User: A tyrosine sits among several arginines on a helical stretch of my target, the treble clef zinc finger domain-containing protein from a Candidatus Bathyarchaeota archaeon. I have a 64-residue minibinder for this site.

Target sequence: MAILLRKNQTRTWNGCSITDTSRRRVGSLADRNPELAKEWHPIKNGDLTPAQVTPGSGKKVWWRCSRGHEWEAMVKSRTRGTGCPYCYRERRQRRN

Starting binder: SDSDDDDEEKARELIRYAREKYPPDSGNPAAARAVQEVVEGYRAGVLAPEVVIQMLEEIIKADS

Co-folded model of the target and the binder:
């Protein structure tokens, strides 16, 4: 299958590309990081889904952890290993 | 895009500001502790810079 950007690749018609910001398409978050995709907020992201972003995307989106906390963070920040800030604070306050 | 670099720089600036505003021995020990927890999470790589910015701004706003 052609994995070329099968959308109308666009080269601008002249100005040469200005910003071809749609090149994030190979290997979605849902495919590569299913555990992160499970924390994708089901409502606050509107039509955007984890199948439509890559793990390195700079899009800031809503997450919901298994304890129900909600926060906004970039997809790539989560891929790098950051997590729920409210769970972090609970772990430090309660234990300890 | 360039907003990543902006968020990192803004997070570091806001950390400096919040640590000066809420030092450990200030009259607001709860805010100072909250700021320190955010700083430690940022340094450990657990908290993203855009999250750090939001958390610190909320701490400062709750104090106003």
């Amino acid at each position: 299958m052609a994995i070329l950007l099968r959308k109308n690749q666009t080269r601008t018609w002249n100005g040469c590309s200005i910003t071809d910001t749609s090149r994030r398409r190979v290997g979605s978050l849902a495919d590569r990081n299913p555990e992160l995709a499970k924390e994708w907020h089901p409502i606050k992201n509107g039509d955007l889904t984890p199948a439509q972003v890559t793990p390195g995307s700079g899009k800031k989106v809503w997450w919901r952890c298994s304890r129900g906390h909600e926060w906004e963070a970039m997809v790539k920040s989560r891929t790098r290993g950051t997590g729920c800030p409210y769970c972090y604070r609970e772990r430090r306050q309660r234990r300890n | 895009s360039d907003s990543d670099d902006d968020d990192e720089e803004k997070a570091r600036e806001l950390i400096r500001y919040a640590r000066e505003k809420y030092p450990p021995d200030s009259g607001n020990p709860a805010a100072a502790r909250a700021v320190q927890e955010v700083v430690e999470g940022y340094r450990a790589g657990v908290l993203a810079p855009e999250v750090v910015i939001q958390m610190l701004e909320e701490i400062i706003k709750a104090d106003s």

How does the starting design sit?

Expert: Every structure and outcome here is computed, with no binding measured. The binder's second helix faces target Tyr88 and Arg92, and the following loop runs along Thr82, Gly83 and Pro85. Its third helix reaches the strand carrying Ala73 and Met74, while its first meets Lys76. Each trial edits the binder and is compared with the template, meaning the best design so far.

User: What does Ser3Glu do?

Expert: Predicted affinity is essentially unchanged. Position 3, in the first helix, makes no lasting contact with the target as either serine or glutamate, so the added charge has no evident partner. The template stays.

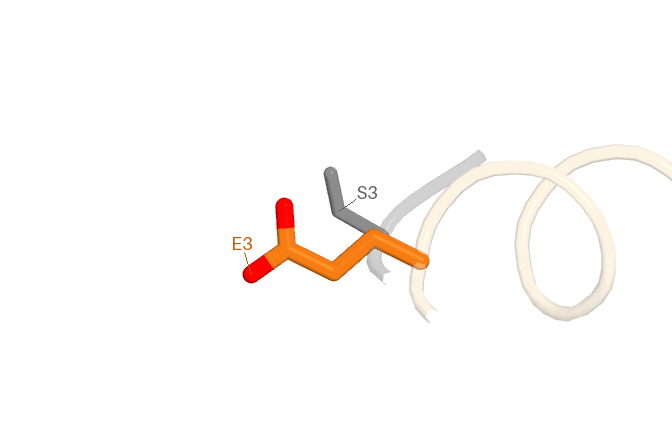
Ser3Glu has no target residue near enough to draw; in the close-ups, old side chains are gray, new ones orange and target residues blue. Here and below, any dashes link polar atoms that lie close in one sampled model; a bond that most other predictions lack is treated as absent in the text.

User: And Glu40Gln + Val46Tyr + Ala48Asn?

Expert: This is expected to be a much weaker binder, and it cannot be placed reliably on the target. In the template, Glu40 forms a salt bridge with target Arg92. In the loop, Val46 rests against target Tyr88 and hydrogen-bonds backbone to backbone with Gly83, while Ala48 touches Thr82. Larger side chains may crowd this loop, but the trial cannot separate that from the lost charge. The edits are dropped.

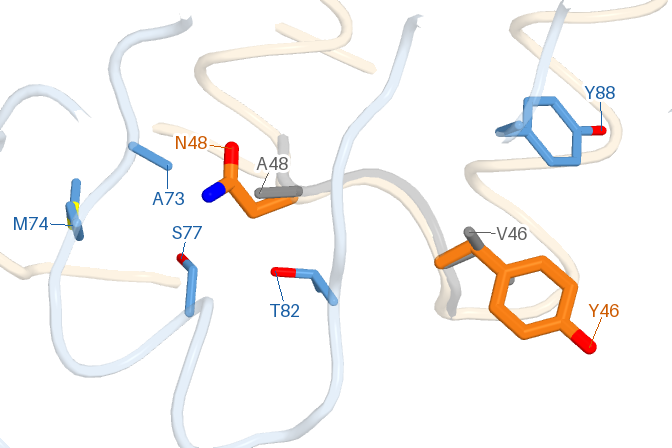
Val46Tyr + Ala48Asn, overlaid on the template's pose, with target Ala73, Met74, Ser77, Thr82 and Tyr88.

User: How about Asp7Trp + Val46Pro + Ala48Lys?

Expert: Predicted affinity decreases sharply, with no dependable bound arrangement, so the template stands. Asp7 only grazes target Met74, whereas the two loop residues lie directly against the target. Proline has no backbone NH and restricts the chain, which could disturb the pairing of position 46 with target Gly83. The bulk of tryptophan or lysine could also be responsible.

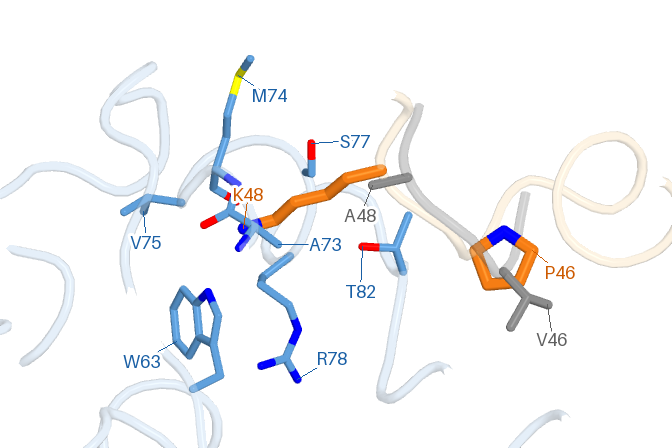
Val46Pro + Ala48Lys, superimposed on the template's pose, near target Ala73, Met74, Ser77, Arg78 and Thr82.

User: What happens with Leu47Val?

Expert: It is expected to hurt badly and is not kept. Leu47, in the same loop, lies against target Pro85 and Tyr88, while the valine variant has no convincing docked position. Valine is also hydrophobic but has one carbon fewer, so it may be too small to fill this space.

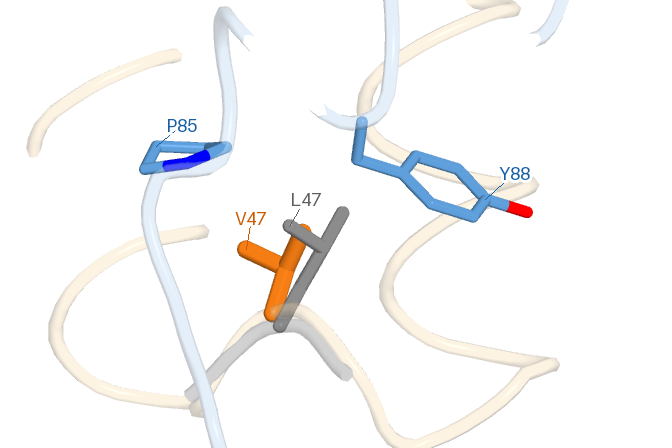
Leu47Val beside target Pro85 and Tyr88.

User: What about Asp7Arg + Glu40Asp + Ala44Glu?

Expert: Predicted affinity increases, and this becomes the template. Arg7 lies against target Met74, which aspartate only brushed. In the second helix, Asp40 keeps the salt bridge to target Arg92 and also nestles against it. Glu44 lightly reaches target Tyr88 and Arg95, where alanine had no regular partner. An extra acid plausibly suits this arginine-rich surface, though no edit can be credited individually.

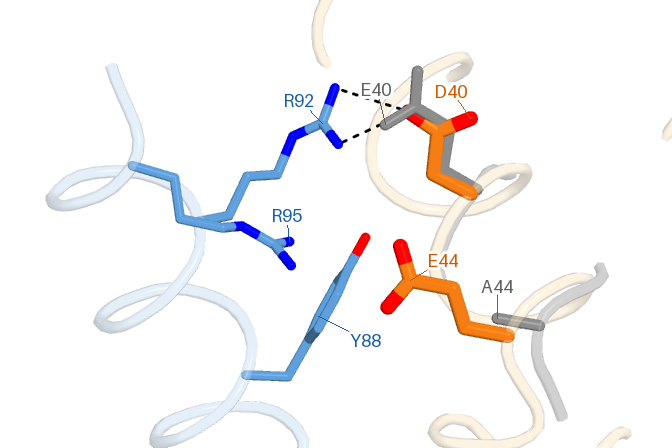
Glu40Asp + Ala44Glu with target Tyr88, Arg92 and Arg95.

User: How does Ala34Leu + Ile59Thr fare?

Expert: The pair is expected to help, and both edits are carried forward. Leu34, in the second helix, reaches target Arg89, which alanine did not. Position 59 stays off the interface, and binder Asp4 loses its close packing with target Lys76. An arginine's carbon chain can support a hydrophobic neighbour, so leucine offers a plausible explanation, although it is not tested alone.

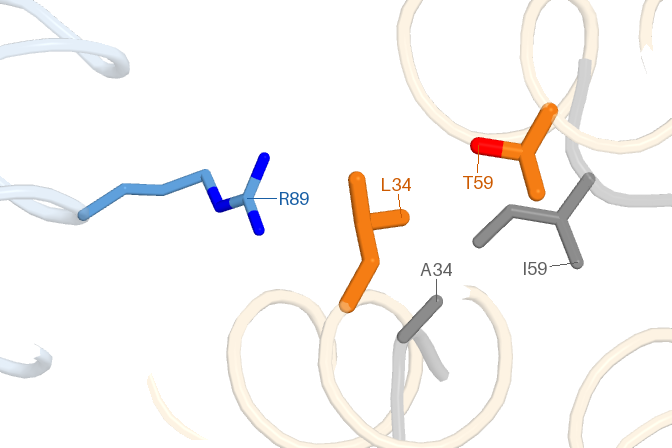
Ala34Leu + Ile59Thr, with target Arg89.

User: What is the effect of Glu50Lys?

Expert: The result is expected to be a far weaker binder, with no trustworthy placement. Glu50, in the third helix, hydrogen-bonds to the backbone of target Met74 and to Ser77, and lies against Ala73 and Met74. Lysine cannot accept hydrogen bonds with its charged tip, and it brings positive charge to an already basic target. Both probably matter, and the template keeps glutamate.

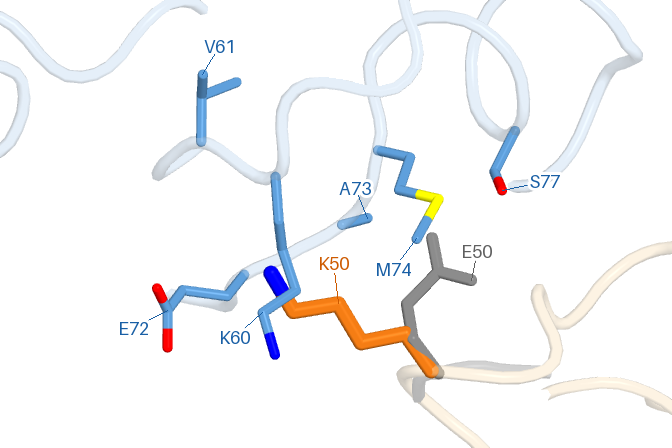
Glu50Lys, laid over the template's pose, among target Lys60, Ala73, Met74 and Ser77.

User: And Leu47Ile?

Expert: Predicted affinity increases, making this the new template. Ile47 keeps the contact with target Pro85 but gives up the one with Tyr88. Elsewhere, binder Asp4 gains a salt bridge to target Arg80, and Glu37 gains packing against Arg89 and a hydrogen bond to Gln93, while binder Met55 leaves Arg89.

Isoleucine branches like valine but matches leucine in size. Taken together, the three suggest that this position needs enough bulk, and that isoleucine's shape lets the binder settle differently.

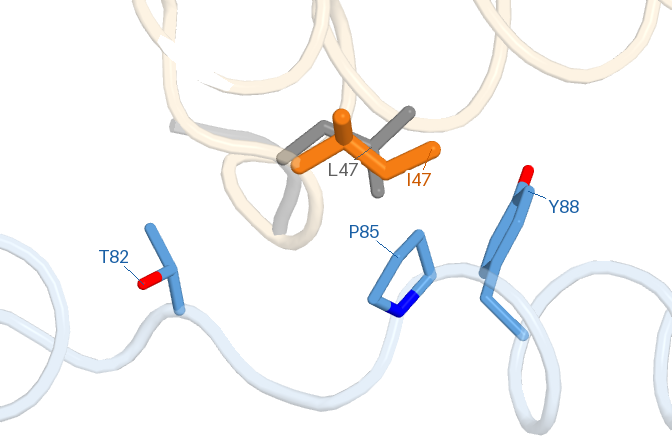
Leu47Ile next to target Thr82, Pro85 and Tyr88.

User: What comes of Asp5Ile + Arg19Ala + Glu37Asp?

Expert: This is expected to be a stronger binder, and the template takes all three edits. Positions 5 and 19, in the first helix, are away from the target before and after. Glu37 lies against target Arg89 and Arg92, with a salt bridge to Arg89 and a hydrogen bond to Gln93. Asp37 gives up that hydrogen bond but forms salt bridges with both arginines. The shorter acid may sit better between them, though the other edits could contribute indirectly.

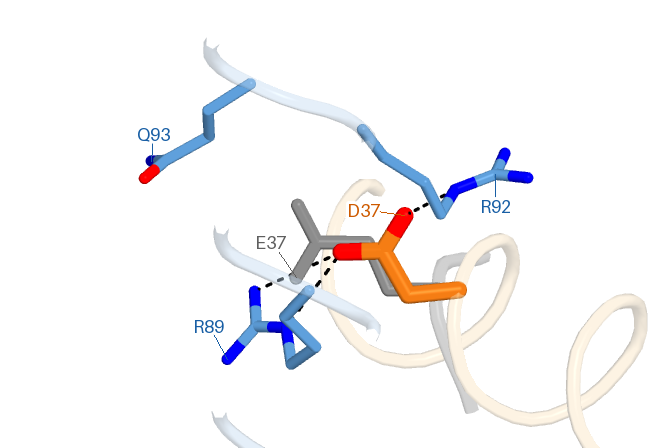
Glu37Asp with target Arg89, Arg92 and Gln93.

User: Does Leu34Ile change anything?

Expert: Predicted affinity holds about level. Both side chains rest against target Arg89, suggesting that this contact is less particular about branching than position 47. Leucine remains in the template.

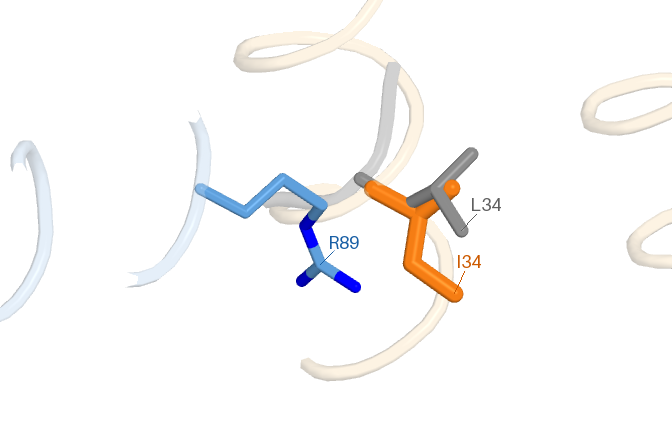
Leu34Ile alongside target Arg89.

User: What about Glu44Asn?

Expert: It is expected neither to help nor to hurt appreciably, so Glu44 stays. In the current template, glutamate both hydrogen-bonds to target Tyr88 and lies against it, while asparagine retains just the hydrogen bond. Binder Asp40 picks up packing and a hydrogen bond with Tyr88, and the backbone of Gly41 loses its bond to that tyrosine. These exchanges may cancel out, and negative charge seems dispensable at position 44.

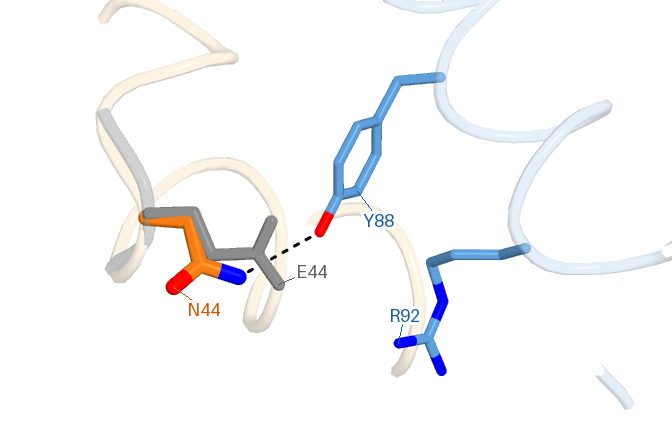
Glu44Asn near target Tyr88 and Arg92.

User: How does Arg33Met + Ala48Arg turn out?

Expert: Predicted affinity decreases steeply, and the binding arrangement becomes uncertain. Arg33, in the second helix, only skims target Arg89 and Gln93, whereas Ala48 sits against Thr82. A long, positive side chain in the loop is the likelier problem, since every variant so far that enlarges Ala48 fares poorly. Each carries other edits, however, so this remains an inference. Neither edit is retained.

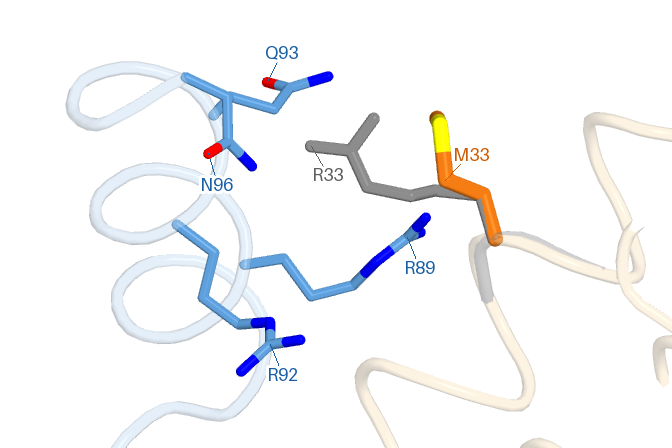
Arg33Met, placed on the template's pose, with target Arg89, Arg92, Gln93 and Asn96.

User: And Gly41Pro + Glu44Lys?

Expert: Together they are expected to hurt severely, leaving no credible model of the complex, and they are set aside. Both template residues hydrogen-bond to target Tyr88, Gly41 through its backbone. Proline could distort the second helix just where it meets the tyrosine, and lysine puts positive charge near the target's arginines. Either could account for the result.

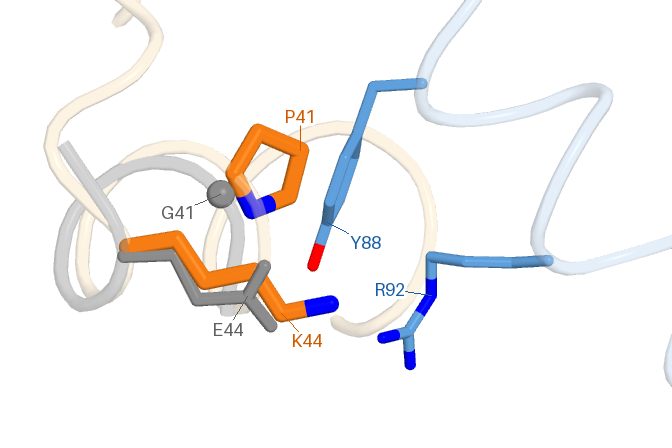
Gly41Pro + Glu44Lys, overlaid on the template's pose, beside target Tyr88 and Arg92.

User: What does Asp37Leu + Ala48Lys + Glu50Ile give?

Expert: It is expected to be a much weaker binder, and its position on the target is unresolved. Leucine cannot make the salt bridges of Asp37 to target Arg89 and Arg92. Isoleucine cannot make the side-chain hydrogen bonds of Glu50 to Met74 and Ser77, and lysine adds bulk beside Thr82. With all three changed at once, the blame cannot be divided. The template is unchanged.

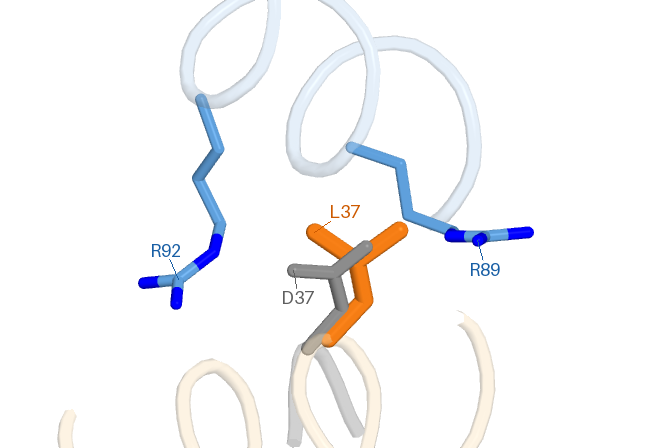
Asp37Leu, superimposed on the template's pose, with target Arg89 and Arg92.

User: How about Asp40Ser?

Expert: Predicted affinity is much the same. The salt bridge to target Arg92 goes, but serine hydrogen-bonds to both Tyr88 and Arg92 and fits against them. A small polar group apparently substitutes for the charge, perhaps because binder Asp37 also pairs with Arg92. Asp40 is retained.

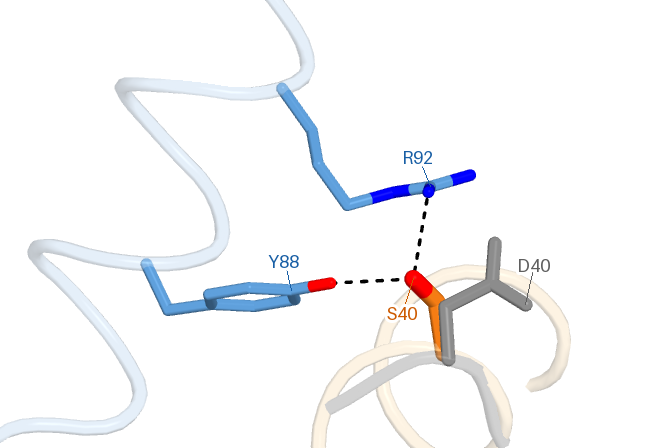
Asp40Ser with target Tyr88 and Arg92.

User: And Asp6Glu + Lys10Arg + Asn28Lys?

Expert: No real shift in affinity is predicted, and the template stays. Positions 6 and 10 in the first helix and 28 in a loop do not engage the target consistently in either design, which fits that result.

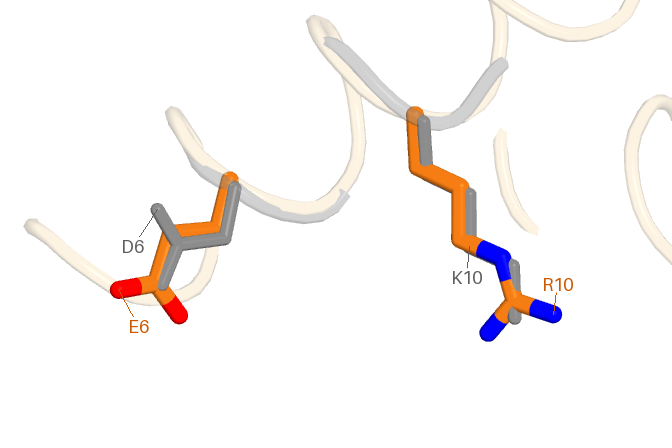
Asp6Glu + Lys10Arg, with no target residue near enough to be drawn.

User: Which design is best overall?

Expert: It is the one carrying Asp5Ile + Asp7Arg + Arg19Ala + Ala34Leu + Glu37Asp + Glu40Asp + Ala44Glu + Leu47Ile + Ile59Thr. It is expected to be a far stronger binder than the start, and its interface is modelled with confidence.

Final binder: SDSDIDREEKARELIRYAAEKYPPDSGNPAAARLVQDVVDGYREGVIAPEVVIQMLEETIKADS

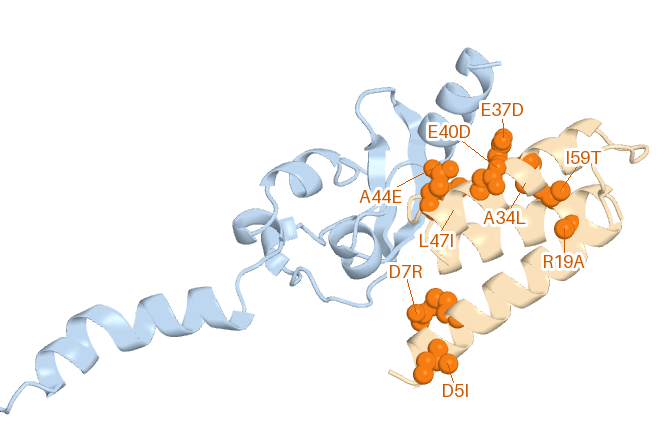
The whole final complex, with the target in pale blue, the binder in pale orange and side chains that differ from the start as orange spheres.

User: So what does this target want from a binder?

Expert: The predictions favor acidic and polar groups around a closely fitted hydrophobic loop. The clearest evidence, from single edits, supports isoleucine at binder position 47 against target Pro85, and glutamate at 50, bonding to the Met74 backbone and Ser77. Binder Val46 and Ala48 complete the loop's fit against target Gly83, Tyr88 and Thr82, while Val51 and Met55 also cover Pro85.

Along the second helix, the favored design has Asp37 bridging target Arg89 and Arg92, and Gly41 close against Tyr88. There is latitude nearby: leucine or isoleucine at 34, aspartate or serine at 40, and glutamate or asparagine at 44. In the first helix, Asp4 pairs with target Lys76 and Arg80, and Arg7 lies against Met74 despite the like charge of nearby Lys76.

The predictions argue most directly against valine at 47 and lysine at 50. More tentatively, because these edits only appear in combinations, they disfavor enlarging Ala48, tyrosine or proline at 46, proline at 41, lysine at 44 and hydrophobic replacements for the acids at 37 and 50.